# Swaps in a nanobody against Emericella nidulans carbonic anhydrase

The target is carbonic anhydrase from Emericella nidulans: MPDPSDRKAVTRYLEQTHDKIFESNRAWVASKKGADPEFFNKLAAGQSPEYLYIGCSDSRVPANEIMGLDAGEVFVHRNIANVVPTIDLSSMSVINYAVGHLKVKHIVVCGHYNCGGVQAALTPTDLGILNPWLRNIRDVYRLHEKELDAIEDDGERFNRLVELNVIESCRSVIKTAVVQQSYEENGFPIVHGWVFNLKDGLLKDLNIDFPGILADIQKIYNLTKGSS

The starting binder is this nanobody, numbered sequentially along its chain: QVQLVESGGALVQPGGSLRLSCAASGFTFSVHNMRWYRQAPGKEREWVAYIDFLGFDTSYEDSVKGRFTISRDDARNTVYLQMNSLKPEDTAVYYCAKENLRYTGKLSLSWGQGTQVTVSS

Every structure here, and every rise or fall in binding, is a computed prediction that no measurement has checked.

1. We begin with G105E in the binder's CDR3, and predicted binding is essentially unchanged. Glycine only grazes target P124, whereas glutamate forms salt bridges with target R135 and R138. Binder K98 loses its bridge to target D154, which may cancel the gain. The starting design remains the incumbent, our best so far.

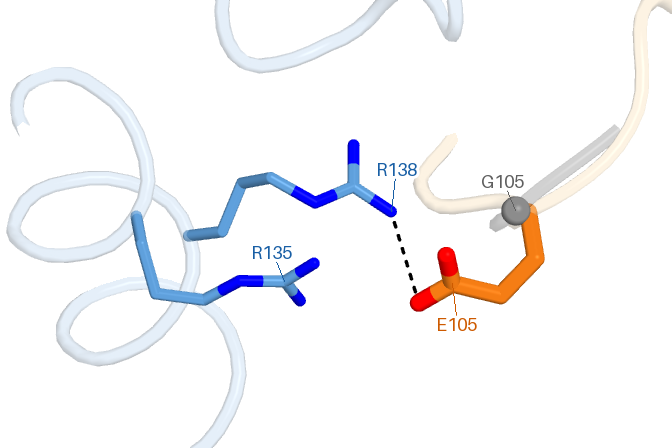
G105E beside target R135 and R138, with the old side chain gray, the new one orange and target residues blue. Each close-up shows one of several predicted models, with close polar atoms joined by dashes; a bond that most other predictions lack is treated as absent in the text.

2. N100H+Y103P scores above the incumbent and replaces it. Binder position 100 just brushes target L122 either way. At 103, tyrosine lies against target R138 and Y141, while proline meets L122 and Y141. Its compact ring may suit that hydrophobic surface, though this trial cannot separate the swaps. Binder R102 also gains a salt bridge to target D149.

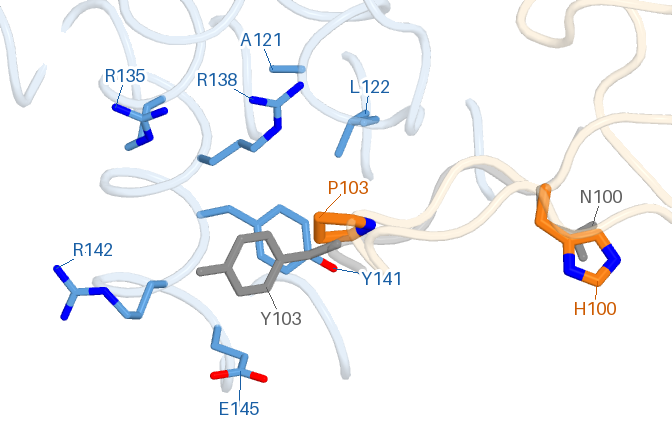
N100H+Y103P near target L122, R138 and Y141.

3. With T28L in CDR1, the modelled interaction gets weaker. Leucine still touches target G155 but has no hydroxyl to hydrogen-bond with target D153, and the backbone of binder V31 loses its bond to target Q119. A small polar residue seems to fit better here.

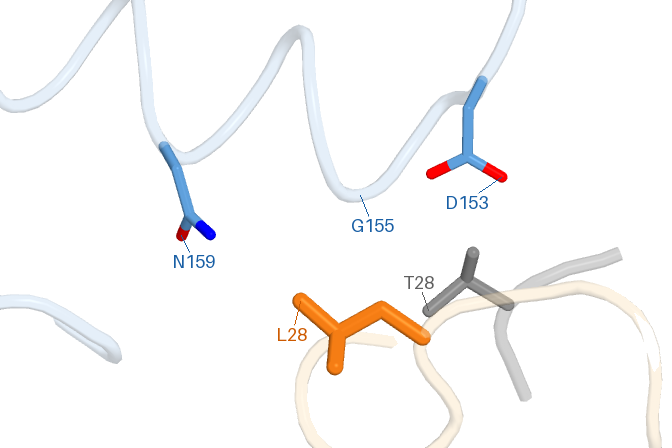
T28L beside target D153 and G155.

4. P103Y restores the tyrosine and scores slightly below the incumbent. It trades target L122 for R138, and binder T28 loses its hold on target D153 and G155. Since binder H100 stays, we can credit proline itself with a small advantage.

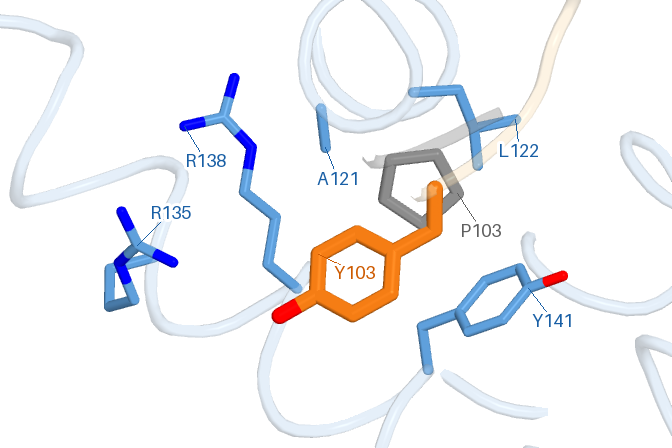
P103Y among target L122, R138 and Y141.

5. For N33T+P103I, predicted binding is greatly reduced. In the incumbent, N33 hydrogen-bonds to target Q119 and P103 rests against target L122 and Y141. The variant cannot be placed reliably on the target, so contacts cannot tell us which swap is responsible.

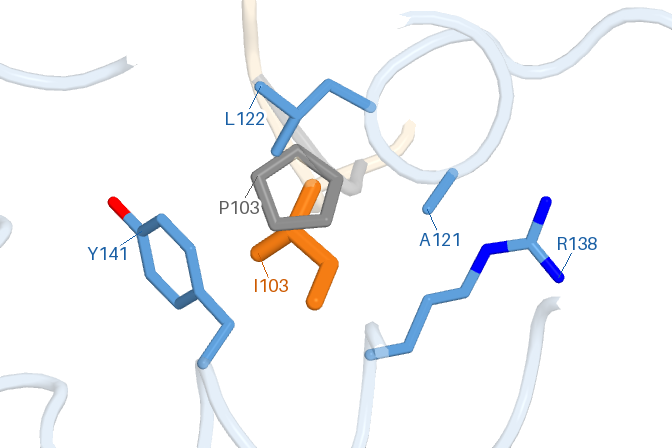
The P103I swap, with target L122, R138 and Y141.

6. N33D weakens the modelled interaction. Aspartate keeps the hydrogen bond to target Q119, but binder T28 loses its contacts and binder V31 leaves target D154. Perhaps the added negative charge shifts CDR1, which already faces acidic target residues.

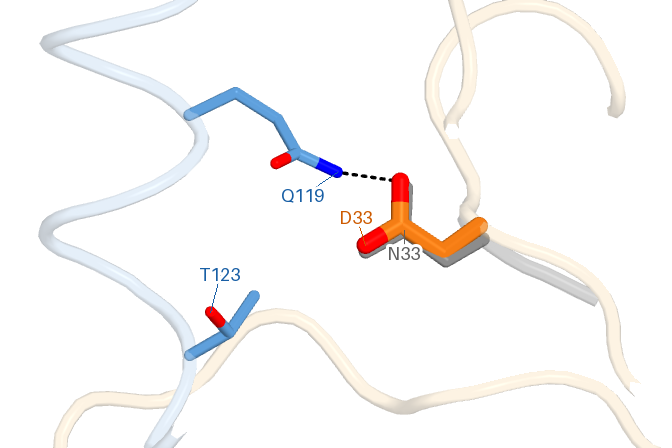
N33D next to target Q119 and T123.

7. In CDR2, F53M scores below the incumbent. Phenylalanine covers target N114, G116, Q119 and F158, while methionine reaches only N114 and Q119. A flexible chain is probably a poor substitute for a broad aromatic face, even though both are hydrophobic.

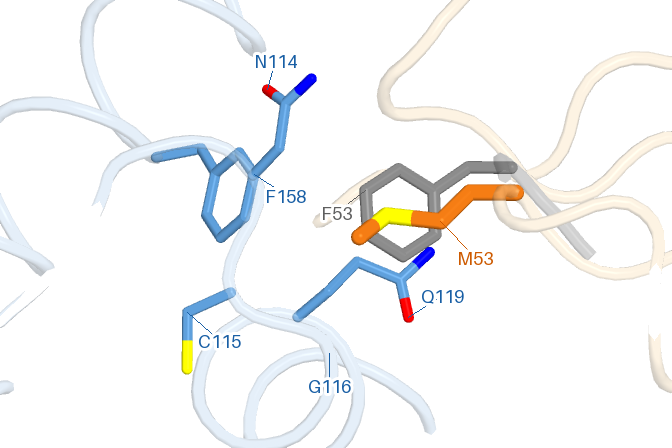
F53M with target N114, G116, Q119 and F158.

8. With S30D+G105E, predicted binding is improved, and both swaps enter the incumbent. Serine has no lasting partner, but aspartate forms a salt bridge with target K199. Glutamate pairs with target R138, which now also touches binder P103 and bonds to the backbone of binder T104. Each acid finds a positive charge, though their separate worth is not visible here.

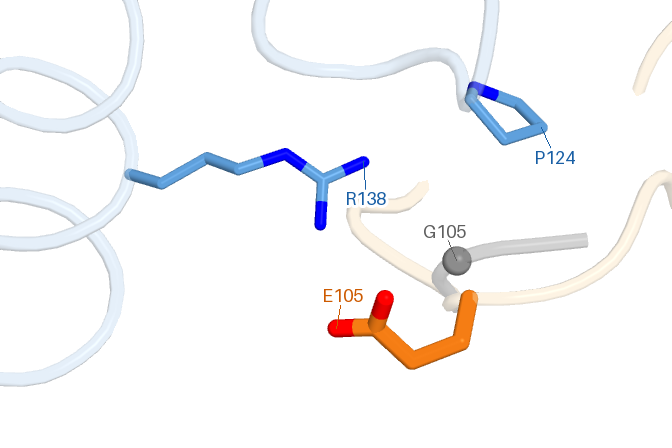
The G105E swap, with target P124 and R138.

9. F53D scores far below the incumbent. No dependable bound arrangement emerges, so there are no new contacts to read. Aspartate removes the ring that meets target G116 and F158, and burying a charge in its place would probably be costly.

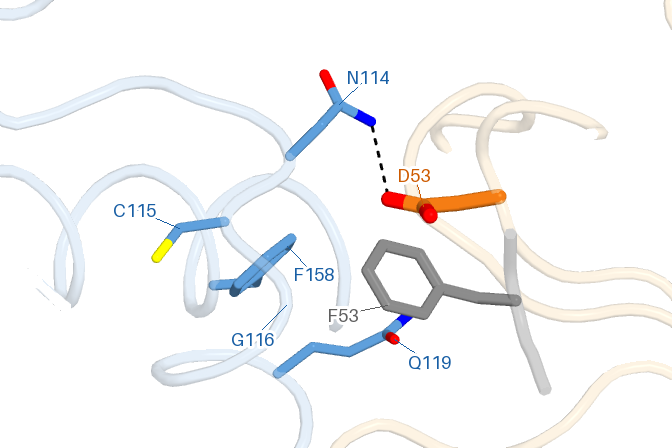
F53D near target N114, G116, Q119 and F158.

10. Under D30S+P103Y, the modelled interaction gets much weaker. Serine gives up the bridge to target K199, tyrosine gives up target L122, and binder T28 loses its bond to target D153. Loosening CDR1 and CDR3 together may explain the size of the drop.

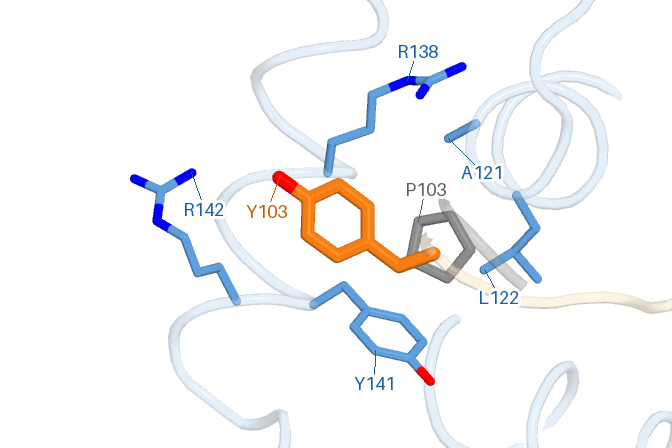
The P103Y swap, with target L122, R138 and Y141.

11. R102E+L107V reduces predicted binding. Glutamate keeps the main-chain hydrogen bond with target L122 but loses arginine's salt bridge to target D149 and its contact with target R157. Removing the like-charge pairing with R157 apparently does not compensate. Valine still touches target P124, as leucine does, but may share in the loss.

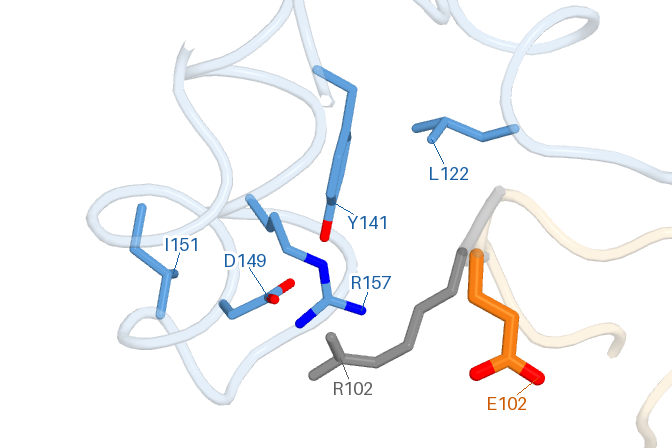
The R102E swap, with target L122, D149 and R157.

12. E105I scores about level with the incumbent, which keeps its glutamate. Isoleucine only skims target P124, and the salt bridge to target R138 disappears, as does the one from binder R102 to target D149. These bridges seem to contribute less than their appearance suggests, which points toward S30D as the useful swap in trial 8.

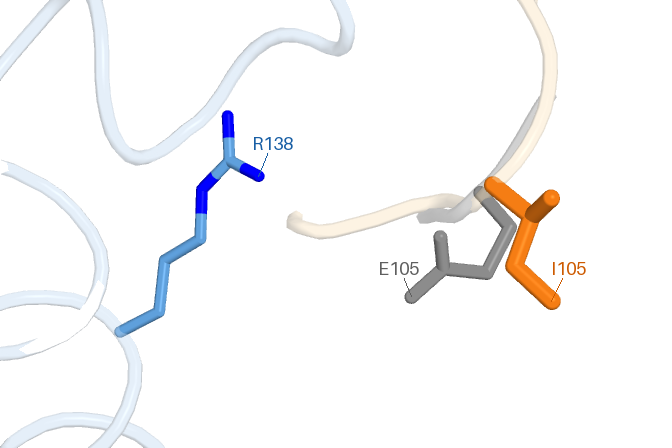
E105I beside target R138.

13. With K98H+L101F, predicted binding falls sharply. In the incumbent, K98 pairs with target D154, and L101 nestles among target Q119, L122, D154 and F158. Histidine is shorter than lysine and mostly neutral, and phenylalanine may crowd the site. With no trustworthy model of this complex, both explanations remain guesses.

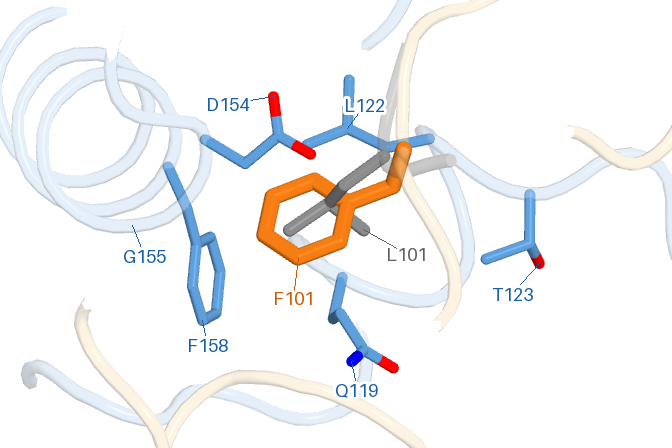
The L101F swap, with target Q119, L122, D154 and F158.

14. P103Y alone, on the present incumbent, scores below it. Tyrosine again keeps target R138 and Y141 but misses L122, and binder F53 loses target F158. The drop is smaller than in trial 10, which differs only by D30S, so binder D30 appears to help.

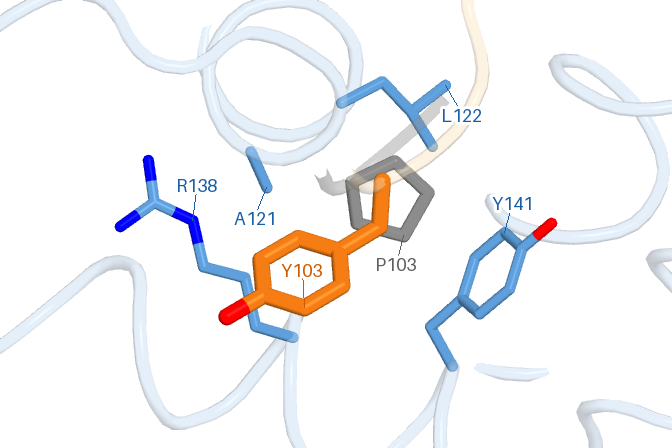
P103Y near target A121, L122, R138 and Y141.

15. The modelled interaction gets weaker with H32Y. Both rings touch and hydrogen-bond to target D154, so the local contacts do not explain it. The larger ring may displace its neighbours, since binder T28 loses target D153, and binder T28 and V31 both leave target G155.

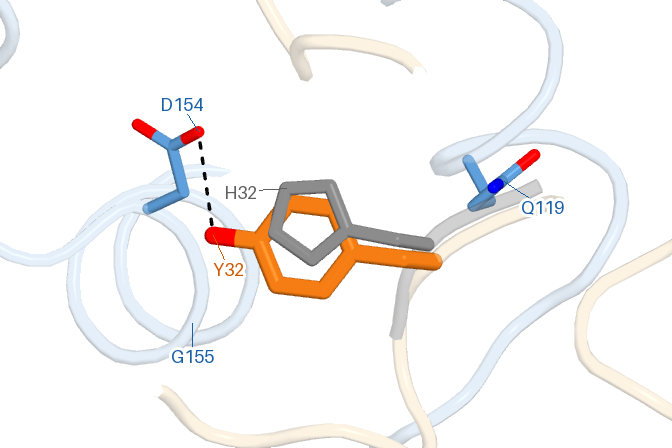
H32Y with target Q119, D154 and G155.

16. P103Y+E105G scores below the incumbent. Tyrosine loses target L122, and glycine cannot form the salt bridge to target R138. The outcome resembles that of P103Y alone, consistent with a minor role for binder position 105.

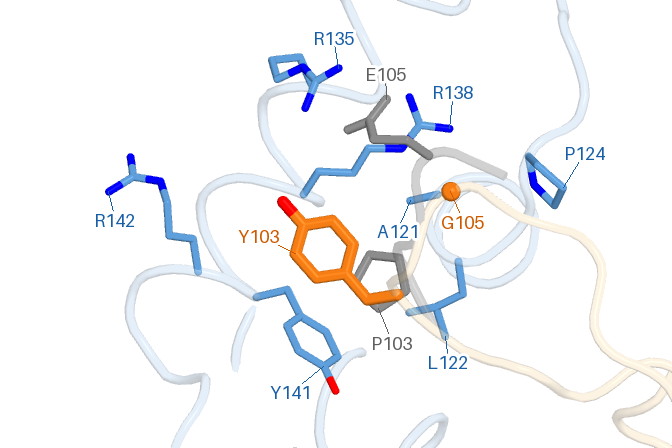
P103Y+E105G among target L122, P124, R138 and Y141.

17. For R102T+P103Y, predicted binding is reduced. Threonine retains the main-chain bond with target L122 but drops the bridge to target D149. Tyrosine gains a backbone bond to target R138 while losing its contact with L122. Because P103Y alone does similar harm, we cannot assign threonine a separate cost.

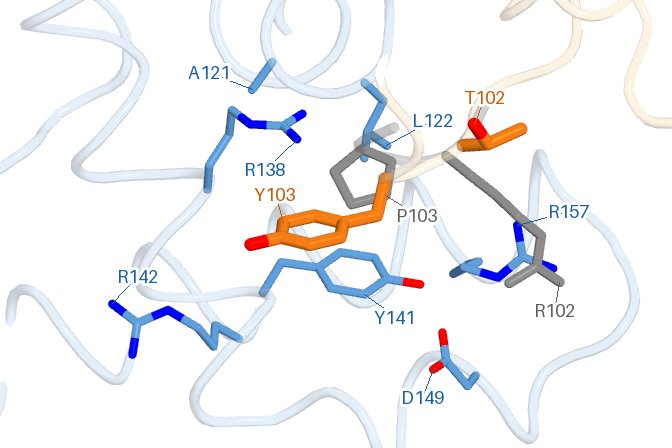
R102T+P103Y with target L122, R138, Y141 and D149.

18. S108R scores slightly above the incumbent and is carried forward. Neither serine nor arginine makes a persistent contact with the target from this CDR3 position, so the contacts leave this small gain unexplained.

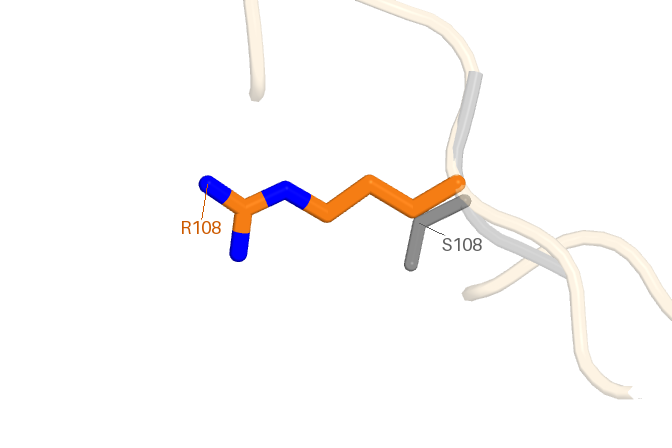
S108R, with no target residue near enough to draw.

19. With P103E, the modelled interaction gets far weaker. Glutamate touches target R138 and Y141 but forms no salt bridge and loses L122. The backbone bonds from binder R102 to target L122 and from binder T104 to target R138 also go. This suggests that proline both supplies a nonpolar surface and holds the loop in shape.

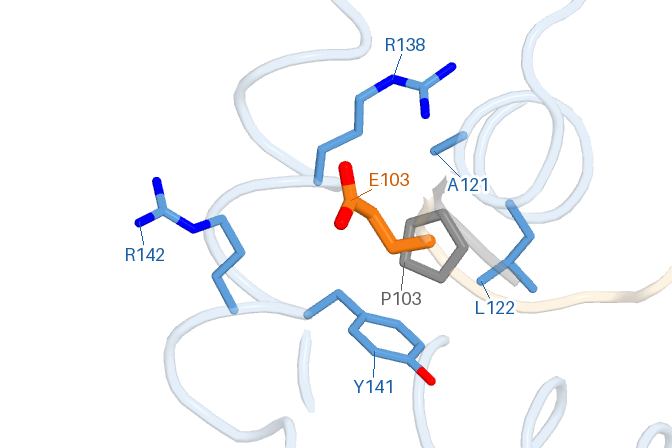
P103E beside target L122, R138 and Y141.

The best design overall comes from trial 18. It carries S30D+N100H+Y103P+G105E+S108R and scores far above the start, with a moderately confident predicted interface.

Its sequence is: QVQLVESGGALVQPGGSLRLSCAASGFTFDVHNMRWYRQAPGKEREWVAYIDFLGFDTSYEDSVKGRFTISRDDARNTVYLQMNSLKPEDTAVYYCAKEHLRPTEKLRLSWGQGTQVTVSS

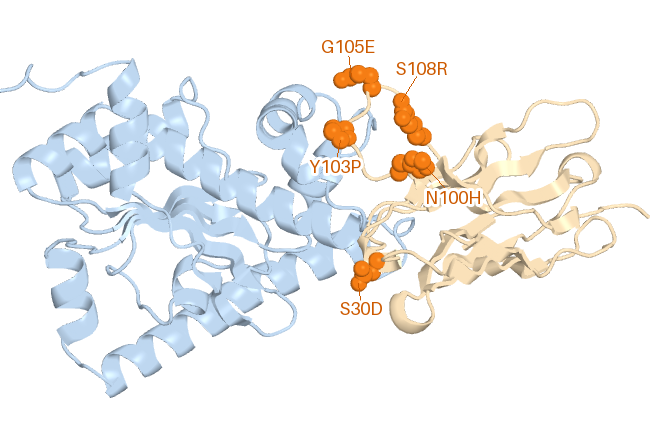
The whole final complex, with the target pale blue, the binder pale orange and side chains that differ from the start as orange spheres.

So what does this target want? The predictions favor well-fitted nonpolar side chains against its helices: aromatic F53 over target G116, Q119 and F158, and compact P103 against target L122, R138 and Y141. They also favor keeping binder L101, against target L122 and F158, and binder K98, paired with target D154, although these are only tested together.

In CDR1, the predictions favor polar residues of modest size: T28 for target D153, H32 for target D154 and neutral N33 for target Q119, which also bonds to the backbone of binder V31. An acid at binder position 30 appears useful, though its bridge to target K199 is not among the final model's contacts. In CDR3, R102 and E105 meet opposite charges, but position 105 is tolerant, and the value of R102 is not clearly separated from accompanying swaps.

The changes to avoid, by these predictions, are acids at binder positions 33, 53 and 103, tyrosine at 32 or 103, and loss of the F53 ring or the T28 hydroxyl. Many weaker variants gain a contact somewhere while CDR1 slips from target D153 and G155, so judge each swap across the whole interface.